# Mutating a minibinder against the ribonuclease P protein

The target was the ribonuclease P protein component from Pseudomonadota.

Target sequence: MSVSHTEGAGNNGELRPAGISIGRLRKRPEFQRVAKGRRYHAPGFTVQCAPRDDNETLARFGLTITRKVGTAVERNRIRRRLRAVLATSSDIPSKPGHDYVLVARREALYLPFPELIRDMQTAISGVGGKSRRKTPDKNPE

Starting binder sequence: NEEEERERKREFLEFLDRLSNYEEFEILKKYALFLISFGDSLEEIIREIEELAPEILEGELLEEFRRRMREFIRKLREEQ

The two are predicted to dock like this:
């Protein structure tokens, strides 16, 4: 089954299974929680990441585009481009049970599509999987 | 109403699936599936696909896509 938390399949708020391996953040508290997590900066967006406590394995993604990034037309184009990048990255190296938020930057408006795809994969891998310390030392702070 | 919308979305996905296997068409197909899974209306999905197409298709592929899309929309309207 593609999405576990959509067992009670309905309209709003539910993710459809066929061919989709990621979920969607919708509610403001979900975005606020993820904003407190780890971050990874890419040229067209910043990725924020936080684990969930709900025992679900589906990774979920959200998108934030503030008004200062551009006009309404420009923001719609950025939204479309970043959502398409998410859709084409079926092999996104996301961690199960984690939420991710893409915070758009104006550069997403004109960066080449292949570059956005590559940057997305790198950022998701880096924000979720990288140890920030390479040297084994005392307890993590 | 919701069942009709779901069936029309399925028809749109089948339409996209019948397009060429070029990588560019795969991107359009994946985006449509993505939007469907998030509950967007078919009208919004078609608009989004039409607006994304020129960012990833060009030349004869773009023209072929637009021609086929117009045919799909025409047939969709004729189905009552």
């Amino acid at each position: 089954m593609s999405v576990s938390h959509t067992e009670g399949a309905g309209n709003n708020g539910e993710l459809r299974p066929a061919g989709i391996s990621i979920g969607r953040l919708r509610k403001r508290p979900e975005f606020q929680r993820v904003a407190k997590g780890r971050r990874y900066h890419a040229p067209g967006f910043t990725v924020q990441c936080a684990p969930r406590d709900d025992n679900e394995t589906l990774a979920r993604f959200g998108l934030t585009i503030t008004r200062k990034v551009g006009t309404a037309v420009e923001r719609n184009r950025i939204r479309r481009r970043l959502r398409a990048v998410l859709a084409t990255s079926s092999d996104i190296p996301s961690k199960p049970g984690h939420d991710y938020v893409l915070v758009a930057r104006r550069e997403a408006l004109y960066l080449p599509f292949p570059e956005l795809i590559r940057d997305m994969q790198t950022a998701i891998s880096g924000v979720g999987g990288k140890s920030r310390r390479k040297t084994p030392d005392k307890n993590p702070e | 109403n919701e069942e009709e919308e779901r069936e029309r979305k399925r028809e749109f996905l089948e339409f996209l699936d019948r397009l060429s296997n070029y990588e560019e068409f795969e991107i359009l197909k994946k985006y449509a599936l993505f939007l469907i899974s998030f509950g967007d209306s078919l009208e919004e999905i078609i608009r989004e696909i039409e607006e994304l197409a020129p960012e990833i298709l060009e030349g004869e592929l773009l023209e072929e896509f637009r021609r086929r899309m117009r045919e799909f929309i025409r047939k969709l309207r004729e189905e009552q």

All structures here were modeled, so read every effect on binding as a prediction.

## Mutant 1

Given arginine in place of the binder's Tyr31, isoleucine in place of Phe34, tyrosine in place of Asp40 and phenylalanine in place of Glu48, the mutant was expected to fall far short of the baseline, the starting design. No reliable complex emerged. The two original rings had rested against target Arg83 and its neighbors, while Asp40 and Glu48 had formed salt bridges with target Arg83 and Arg80. Trading two acids for hydrophobic rings and adding a positive charge probably suited this basic surface poorly.

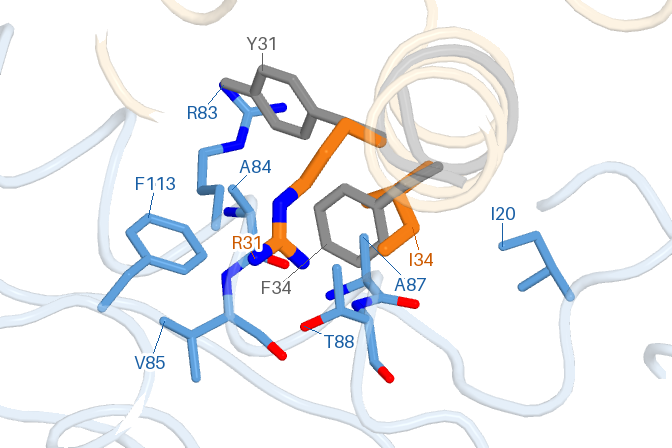
Ile34 and Arg31 laid onto the earlier design's pose near target Arg83, Ala84 and Ala87, with old side chains gray, new ones orange and target residues blue. Each close-up shows one of several predicted models, with close polar atoms joined by dashes; the description keeps to bonds found in a majority of the models.

## Mutant 2

With isoleucine in place of Tyr31 and phenylalanine in place of Leu33, predicted binding underperformed the baseline. The pose became uncertain. Leu33 had only grazed the target, but Tyr31, also on helix 2, had covered target Arg80, Arg83 and Ala84. Isoleucine may lack the flat face needed there, though neither mutation was tested alone.

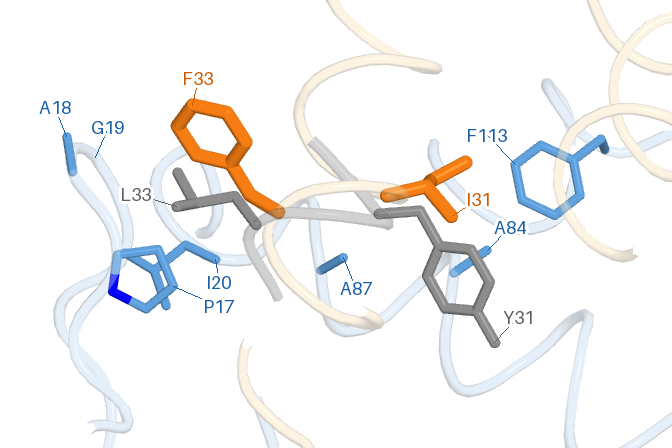
Ile31 and Phe33 with target Pro17, Ile20 and Ala84.

## Mutant 3

Modeled binding with asparagine in place of Lys30, valine in place of Phe34, aspartate in place of Glu48 and leucine in place of Glu55 worsened sharply. The binder could not be placed reliably. Smaller side chains at 30 and 34 may have lost their reach to target Ala87, and leucine could not reproduce Glu55's salt bridges to target Arg77 and Arg81.

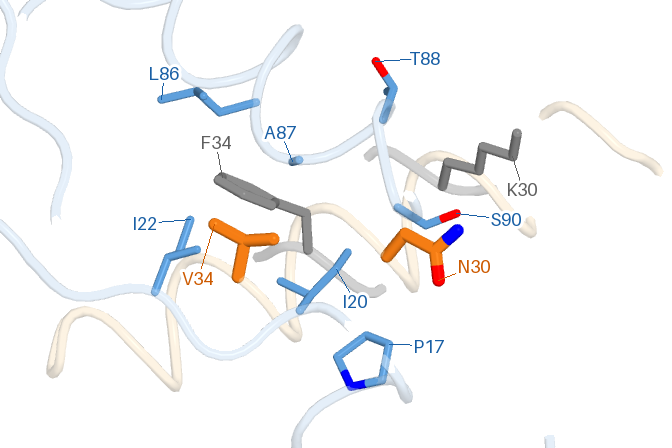
Val34 and Asn30 with target Ile20, Leu86 and Ala87.

## Mutant 4

Taken together, aspartate in place of Glu2, aspartate in place of Ile27, phenylalanine in place of Leu35 and leucine in place of Glu48 appeared strongly to disfavor predicted binding. No dependable pose was found. Ile27 had leaned on target Thr88, and Glu48, on helix 3, had paired with target Arg80. Losing that charge pair was one plausible cause.

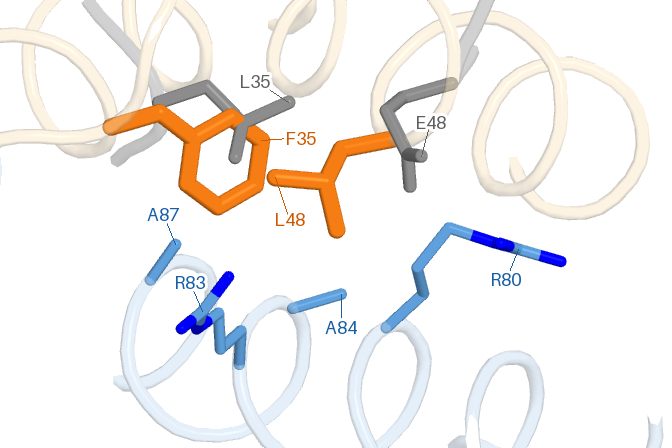
Leu48 and Phe35 with target Arg80 and Arg83.

## Mutant 5

For the mutant with alanine in place of Leu35 and threonine in place of Glu55, modeled binding probably deteriorated. Its placement was unresolved. Leu35 had merely brushed target Arg83, whereas Glu55 had bridged target Arg77 and Arg81, a job for which threonine lacks both length and charge.

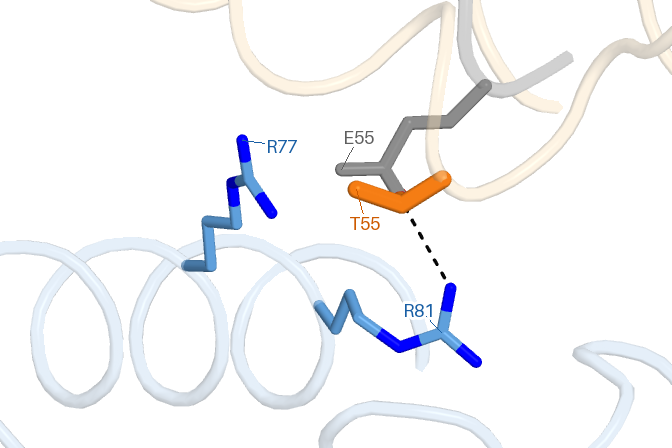
Thr55 with target Arg77 and Arg81.

## Mutant 6

Next came arginine in place of Lys30, phenylalanine in place of Tyr31, tyrosine in place of Leu33 and tryptophan in place of Phe38. The predicted verdict was a gain, and this became the baseline.

Trp38 kept the backbone hydrogen bond and packing with target Arg24, and extended to target Gly23 and Phe61. Tyr33 settled against target Pro17. Phe31 preserved the tyrosine's contacts, suggesting that the hydroxyl was dispensable, while Arg30 made only light contacts. On helix 1, the binder's Arg6, Lys9 and Arg10 now met target Leu15. Broader coverage of the target's N-terminal loop probably helped, but no single mutation could be credited.

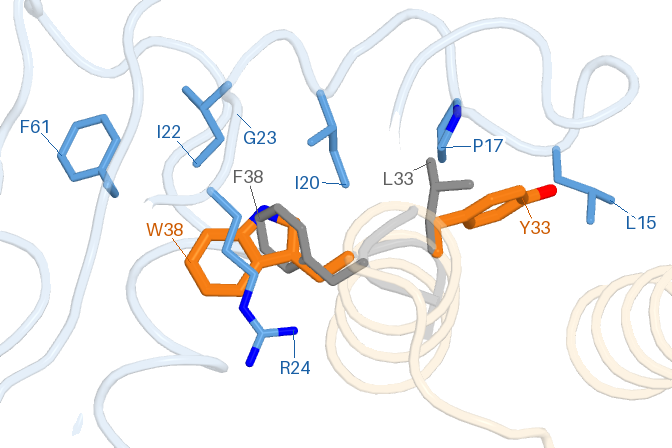
Trp38 and Tyr33 with target Pro17, Gly23, Arg24 and Phe61.

## Mutant 7

Given lysine in place of Glu26 and leucine in place of Phe34, the mutant was expected to surpass the baseline, and both mutations were carried forward. Position 26 had no lasting target contact before or after. Leu34 retained target Ile20, Ile22, Leu86 and Ala87 but gave up Arg83. The binder's Arg30 gained a salt bridge to target Asp91 and Tyr33 reached target Ile20, while Arg10 lost target Leu15 and Trp38 lost target Phe61. The smaller leucine may have let helix 2 seat more comfortably.

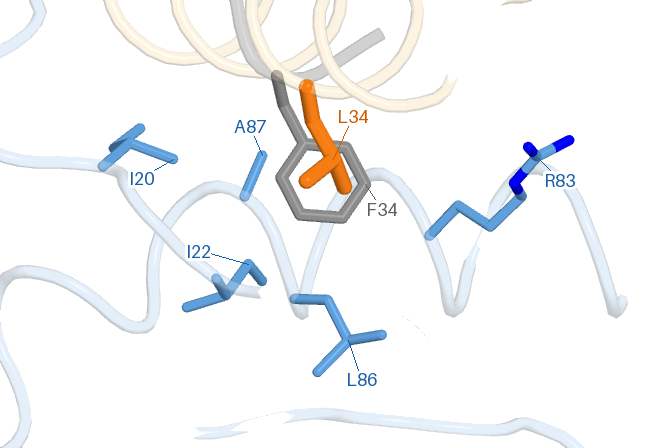
Leu34 with target Ile20, Ile22, Arg83, Leu86 and Ala87.

## Mutant 8

With proline in place of Arg10, glutamate in place of Asp17, threonine in place of Ile27 and glutamate in place of Asp40, predicted binding roughly paralleled the baseline, which was retained. Glu40 paired with target Arg24 as well as Arg83, but Glu17 lost the aspartate's bridge to target Arg16, so the effects may have canceled. Positions 10 and 27 had been only marginally engaged.

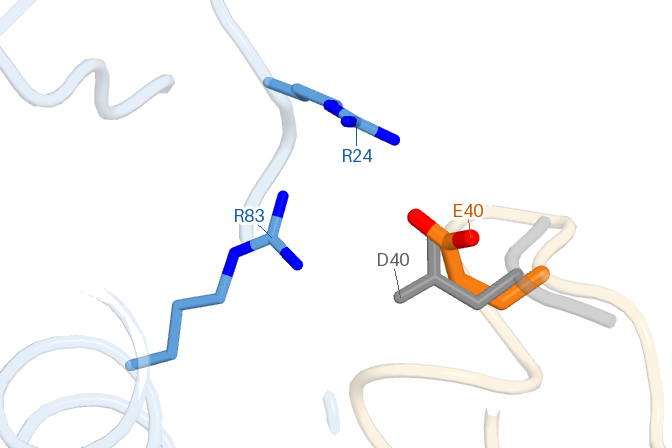
Glu40 with target Arg24 and Arg83.

## Mutant 9

Modeled binding with glutamate in place of Asp17, alanine in place of Ser37 and leucine in place of Ile56 improved, making this the baseline. Ala37 packed against target Ile20 and Leu56 against target Phe113, where neither predecessor had held a contact. The binder's Ile27, Leu34 and Ile36 also picked up target Thr88, Arg83 and Pro17, respectively. The added packing presumably outweighed the lost bridges to target Arg16 and Asp91, and Leu34's lost contact with target Leu86.

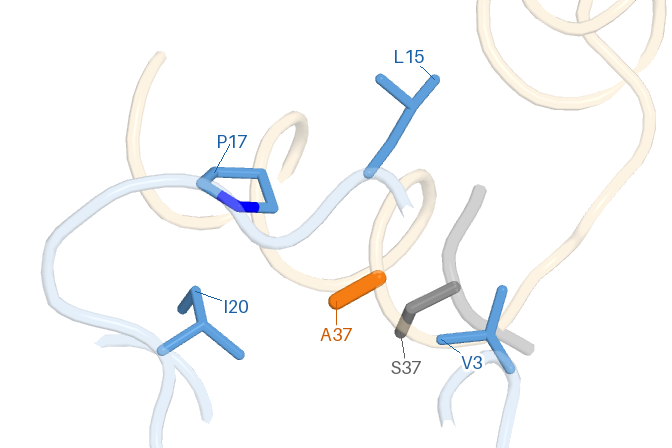
Ala37 with target Leu15, Pro17 and Ile20.

## Mutant 10

As a set, isoleucine in place of Lys9, leucine in place of Phe31, asparagine in place of Asp40 and tryptophan in place of Glu55 appeared to disfavor predicted binding heavily. No trustworthy pose remained. The two acids had paired with target Arg24, Arg77, Arg81 and Arg83, and neutral replacements could not supply that attraction. Losing the ring at 31 may have compounded the damage.

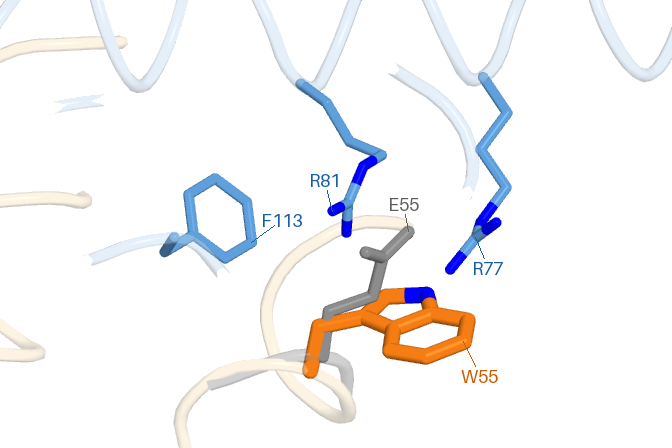
Trp55 laid onto the earlier design's pose near target Arg77, Arg81 and Phe113.

## Mutant 11

For the mutant with serine in place of Asn1 and arginine in place of Glu63, modeled binding probably persisted unchanged, and the baseline stayed. Neither position engaged the target before or after, which likely explained why even a charge reversal was tolerated.

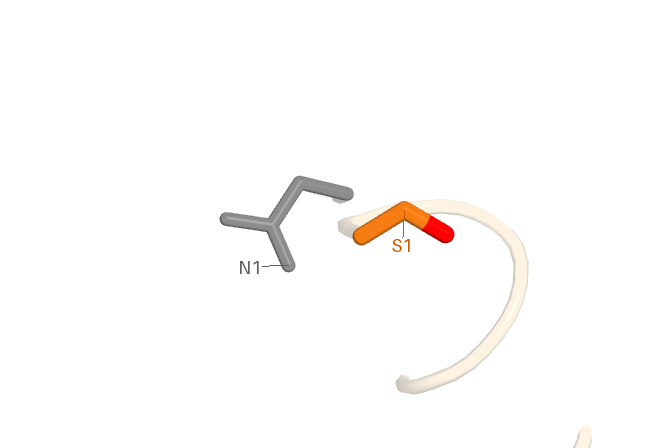
Ser1, with no target residue close enough to be drawn.

## Mutant 12

This mutant carried serine in place of Tyr22, isoleucine in place of Phe25 and leucine in place of Glu51. The predicted verdict was neutral, and it was not adopted. Positions 22 and 25 made no stable target contact. Leu51 lay against target Arg80 as the glutamate had, suggesting that charge was optional here. The binder's Ile27, Ile36 and Ala37 lost packing contacts at no evident cost.

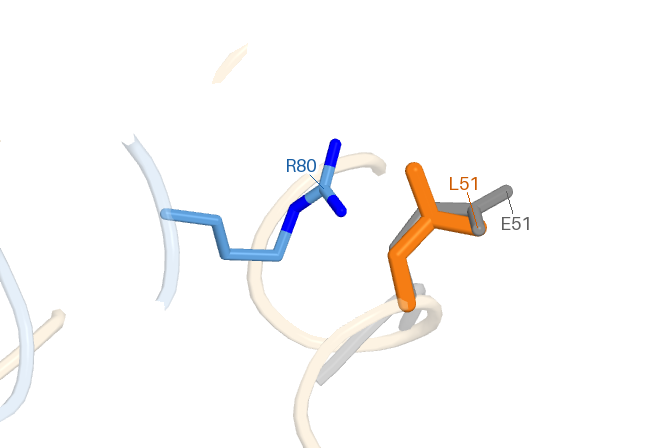
Leu51 with target Arg80.

## Mutant 13

Given glutamine in place of Ile27, phenylalanine in place of Tyr33, and histidine in place of both Asp40 and Glu48, the mutant was expected to fall far below the baseline. The model could not settle on a pose. Tyr33 had covered target Pro17 and Ile20, which phenylalanine could in principle do too. The likelier problem was that histidines could not replace the salt bridges to target Arg24, Arg80 and Arg83.

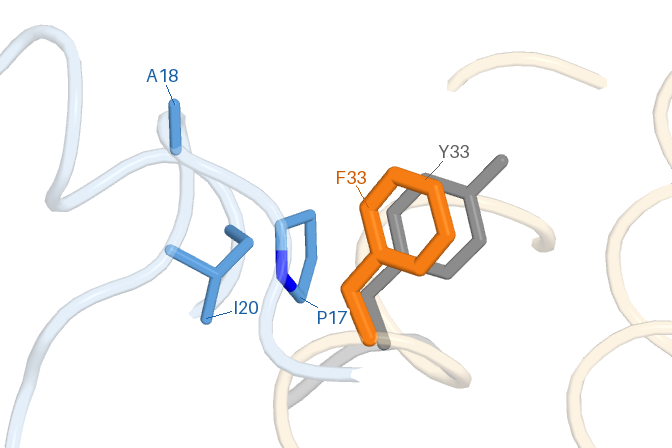
Phe33 with target Pro17, Ala18 and Ile20.

## Mutant 14

With isoleucine in place of Leu34 and glutamate in place of Trp38, predicted binding greatly underperformed the baseline. The binder shifted. Glu38 formed salt bridges with target Arg24 and Arg83, but tryptophan's broad packing and its hydrogen bonds to target Ile22 and Arg26 disappeared. Ile34 kept target Ala87 and gained Leu86, but lost Ile20, Ile22 and Arg83. The binder's Glu23 also approached the like-charged target Asp91. New salt bridges apparently could not repay the lost fit against the loop.

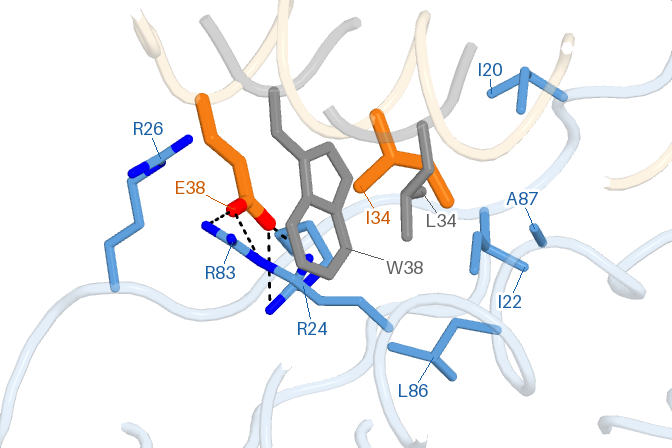
Glu38 and Ile34 with target Ile22, Arg24, Arg83 and Leu86.

## Mutant 15

Modeled binding with isoleucine in place of Leu13, isoleucine in place of Leu34 and proline in place of Gly39 worsened severely. No credible complex was obtained. Leu13 had touched target Pro17, and Leu34 had sat between target Ile20, Ile22, Arg83 and Ala87. Side chains branched at the beta carbon may fit poorly at 34, and proline may have strained the loop beside Trp38.

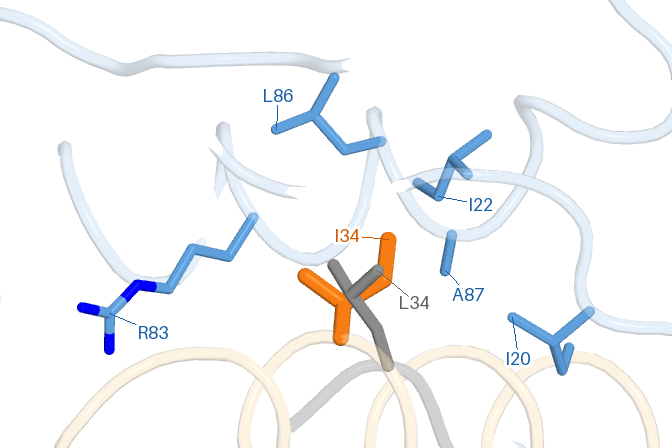
Ile34 with target Ile20, Ile22, Arg83 and Ala87.

## Mutant 16

In combination, leucine in place of Lys9, glutamate in place of Leu13, leucine in place of Ile36 and tyrosine in place of Leu52 appeared strongly to disfavor predicted binding. The binder's position was left in doubt. The first three residues had lined target Leu15 and Pro17, a greasy patch unlikely to welcome glutamate. Leu52 had nestled among target Arg80, Ala84 and Phe113, where tyrosine may have been too bulky.

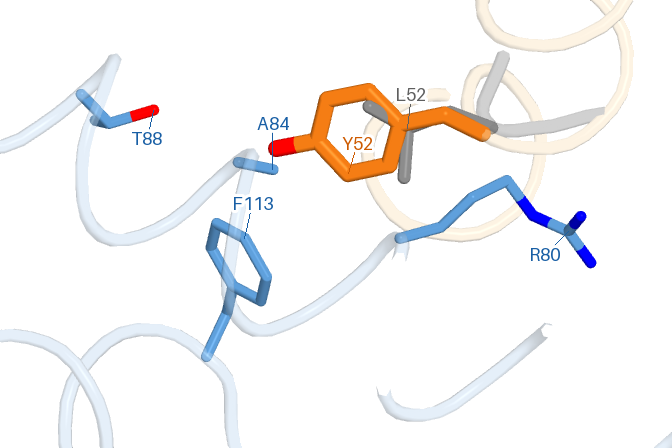
Tyr52 with target Arg80, Ala84 and Phe113.

## Mutant 17

For the mutant with glutamine in place of Phe31, threonine in place of Tyr33 and aspartate in place of Glu44, modeled binding probably deteriorated greatly. Gln31 kept target Arg83 and hydrogen-bonded to the backbone of target Ala84, but no longer packed against Ala84 or Arg80. Thr33 still touched target Pro17 and Ile20, and position 44 remained unengaged. The binder's Leu13, Ile27 and Leu34 also lost contacts, suggesting that removing the two rings loosened the wider interface.

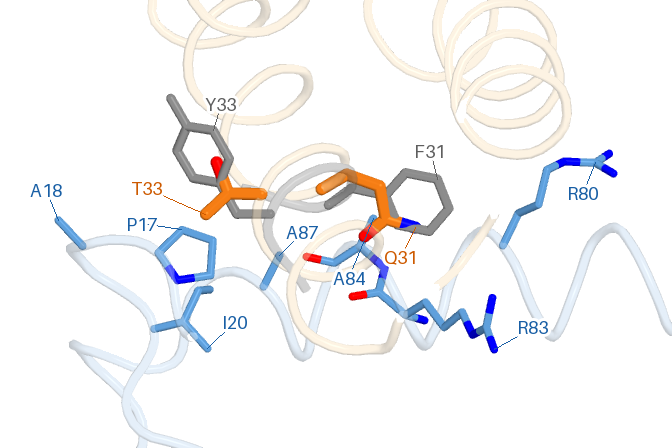
Gln31 and Thr33 with target Pro17, Ile20, Arg80, Arg83 and Ala84.

## What the target wanted from a binder

The best design was mutant 9, which also carried the mutations of mutants 6 and 7. Its interface was modeled confidently, and it was predicted to bind far better than the start.

Final binder sequence: NEEEERERKREFLEFLERLSNYEEFKILKRFAYLLIAWGDSLEEIIREIEELAPELLEGELLEEFRRRMREFIRKLREEQ

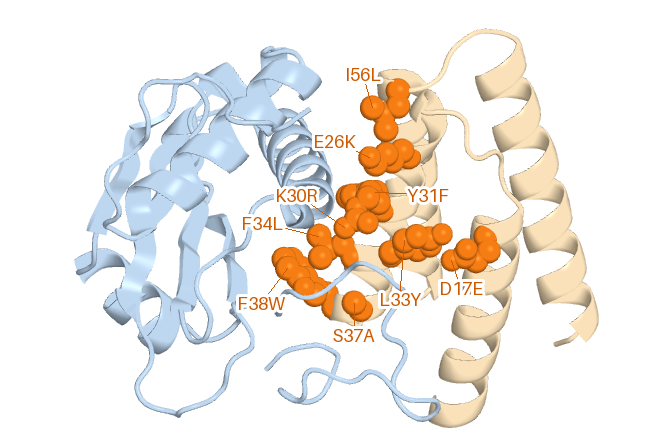
The final complex, with the target pale blue, the binder pale orange and side chains that differ from the start as orange spheres.

The predictions favored a hydrophobic center on helix 2: an aromatic ring at 31 against target Arg80, Arg83 and Ala84, leucine at 34 by target Ile20 and Ile22, and tryptophan at 38 along target Ile22 to Arg24. The binder's Leu13, Tyr33, Ile36 and Ala37 covered the patch formed by target Leu15, Pro17 and Ile20, while Leu52 and Leu56 met target Phe113. Arg30 added hydrogen bonds to target Gly19, Ala87 and Ser90.

Around this center, they favored acids facing the target's arginines: aspartate or glutamate at 40 for Arg24 and Arg83, glutamate at 48 for Arg80, and glutamate at 55 for Arg77 and Arg81. Position 51 tolerated leucine.

They argued against neutralizing those three acids, removing the ring at 31, placing isoleucine or valine at 34, or exchanging Trp38 for an acid. Because mutations always came in groups, each preference remained an inference.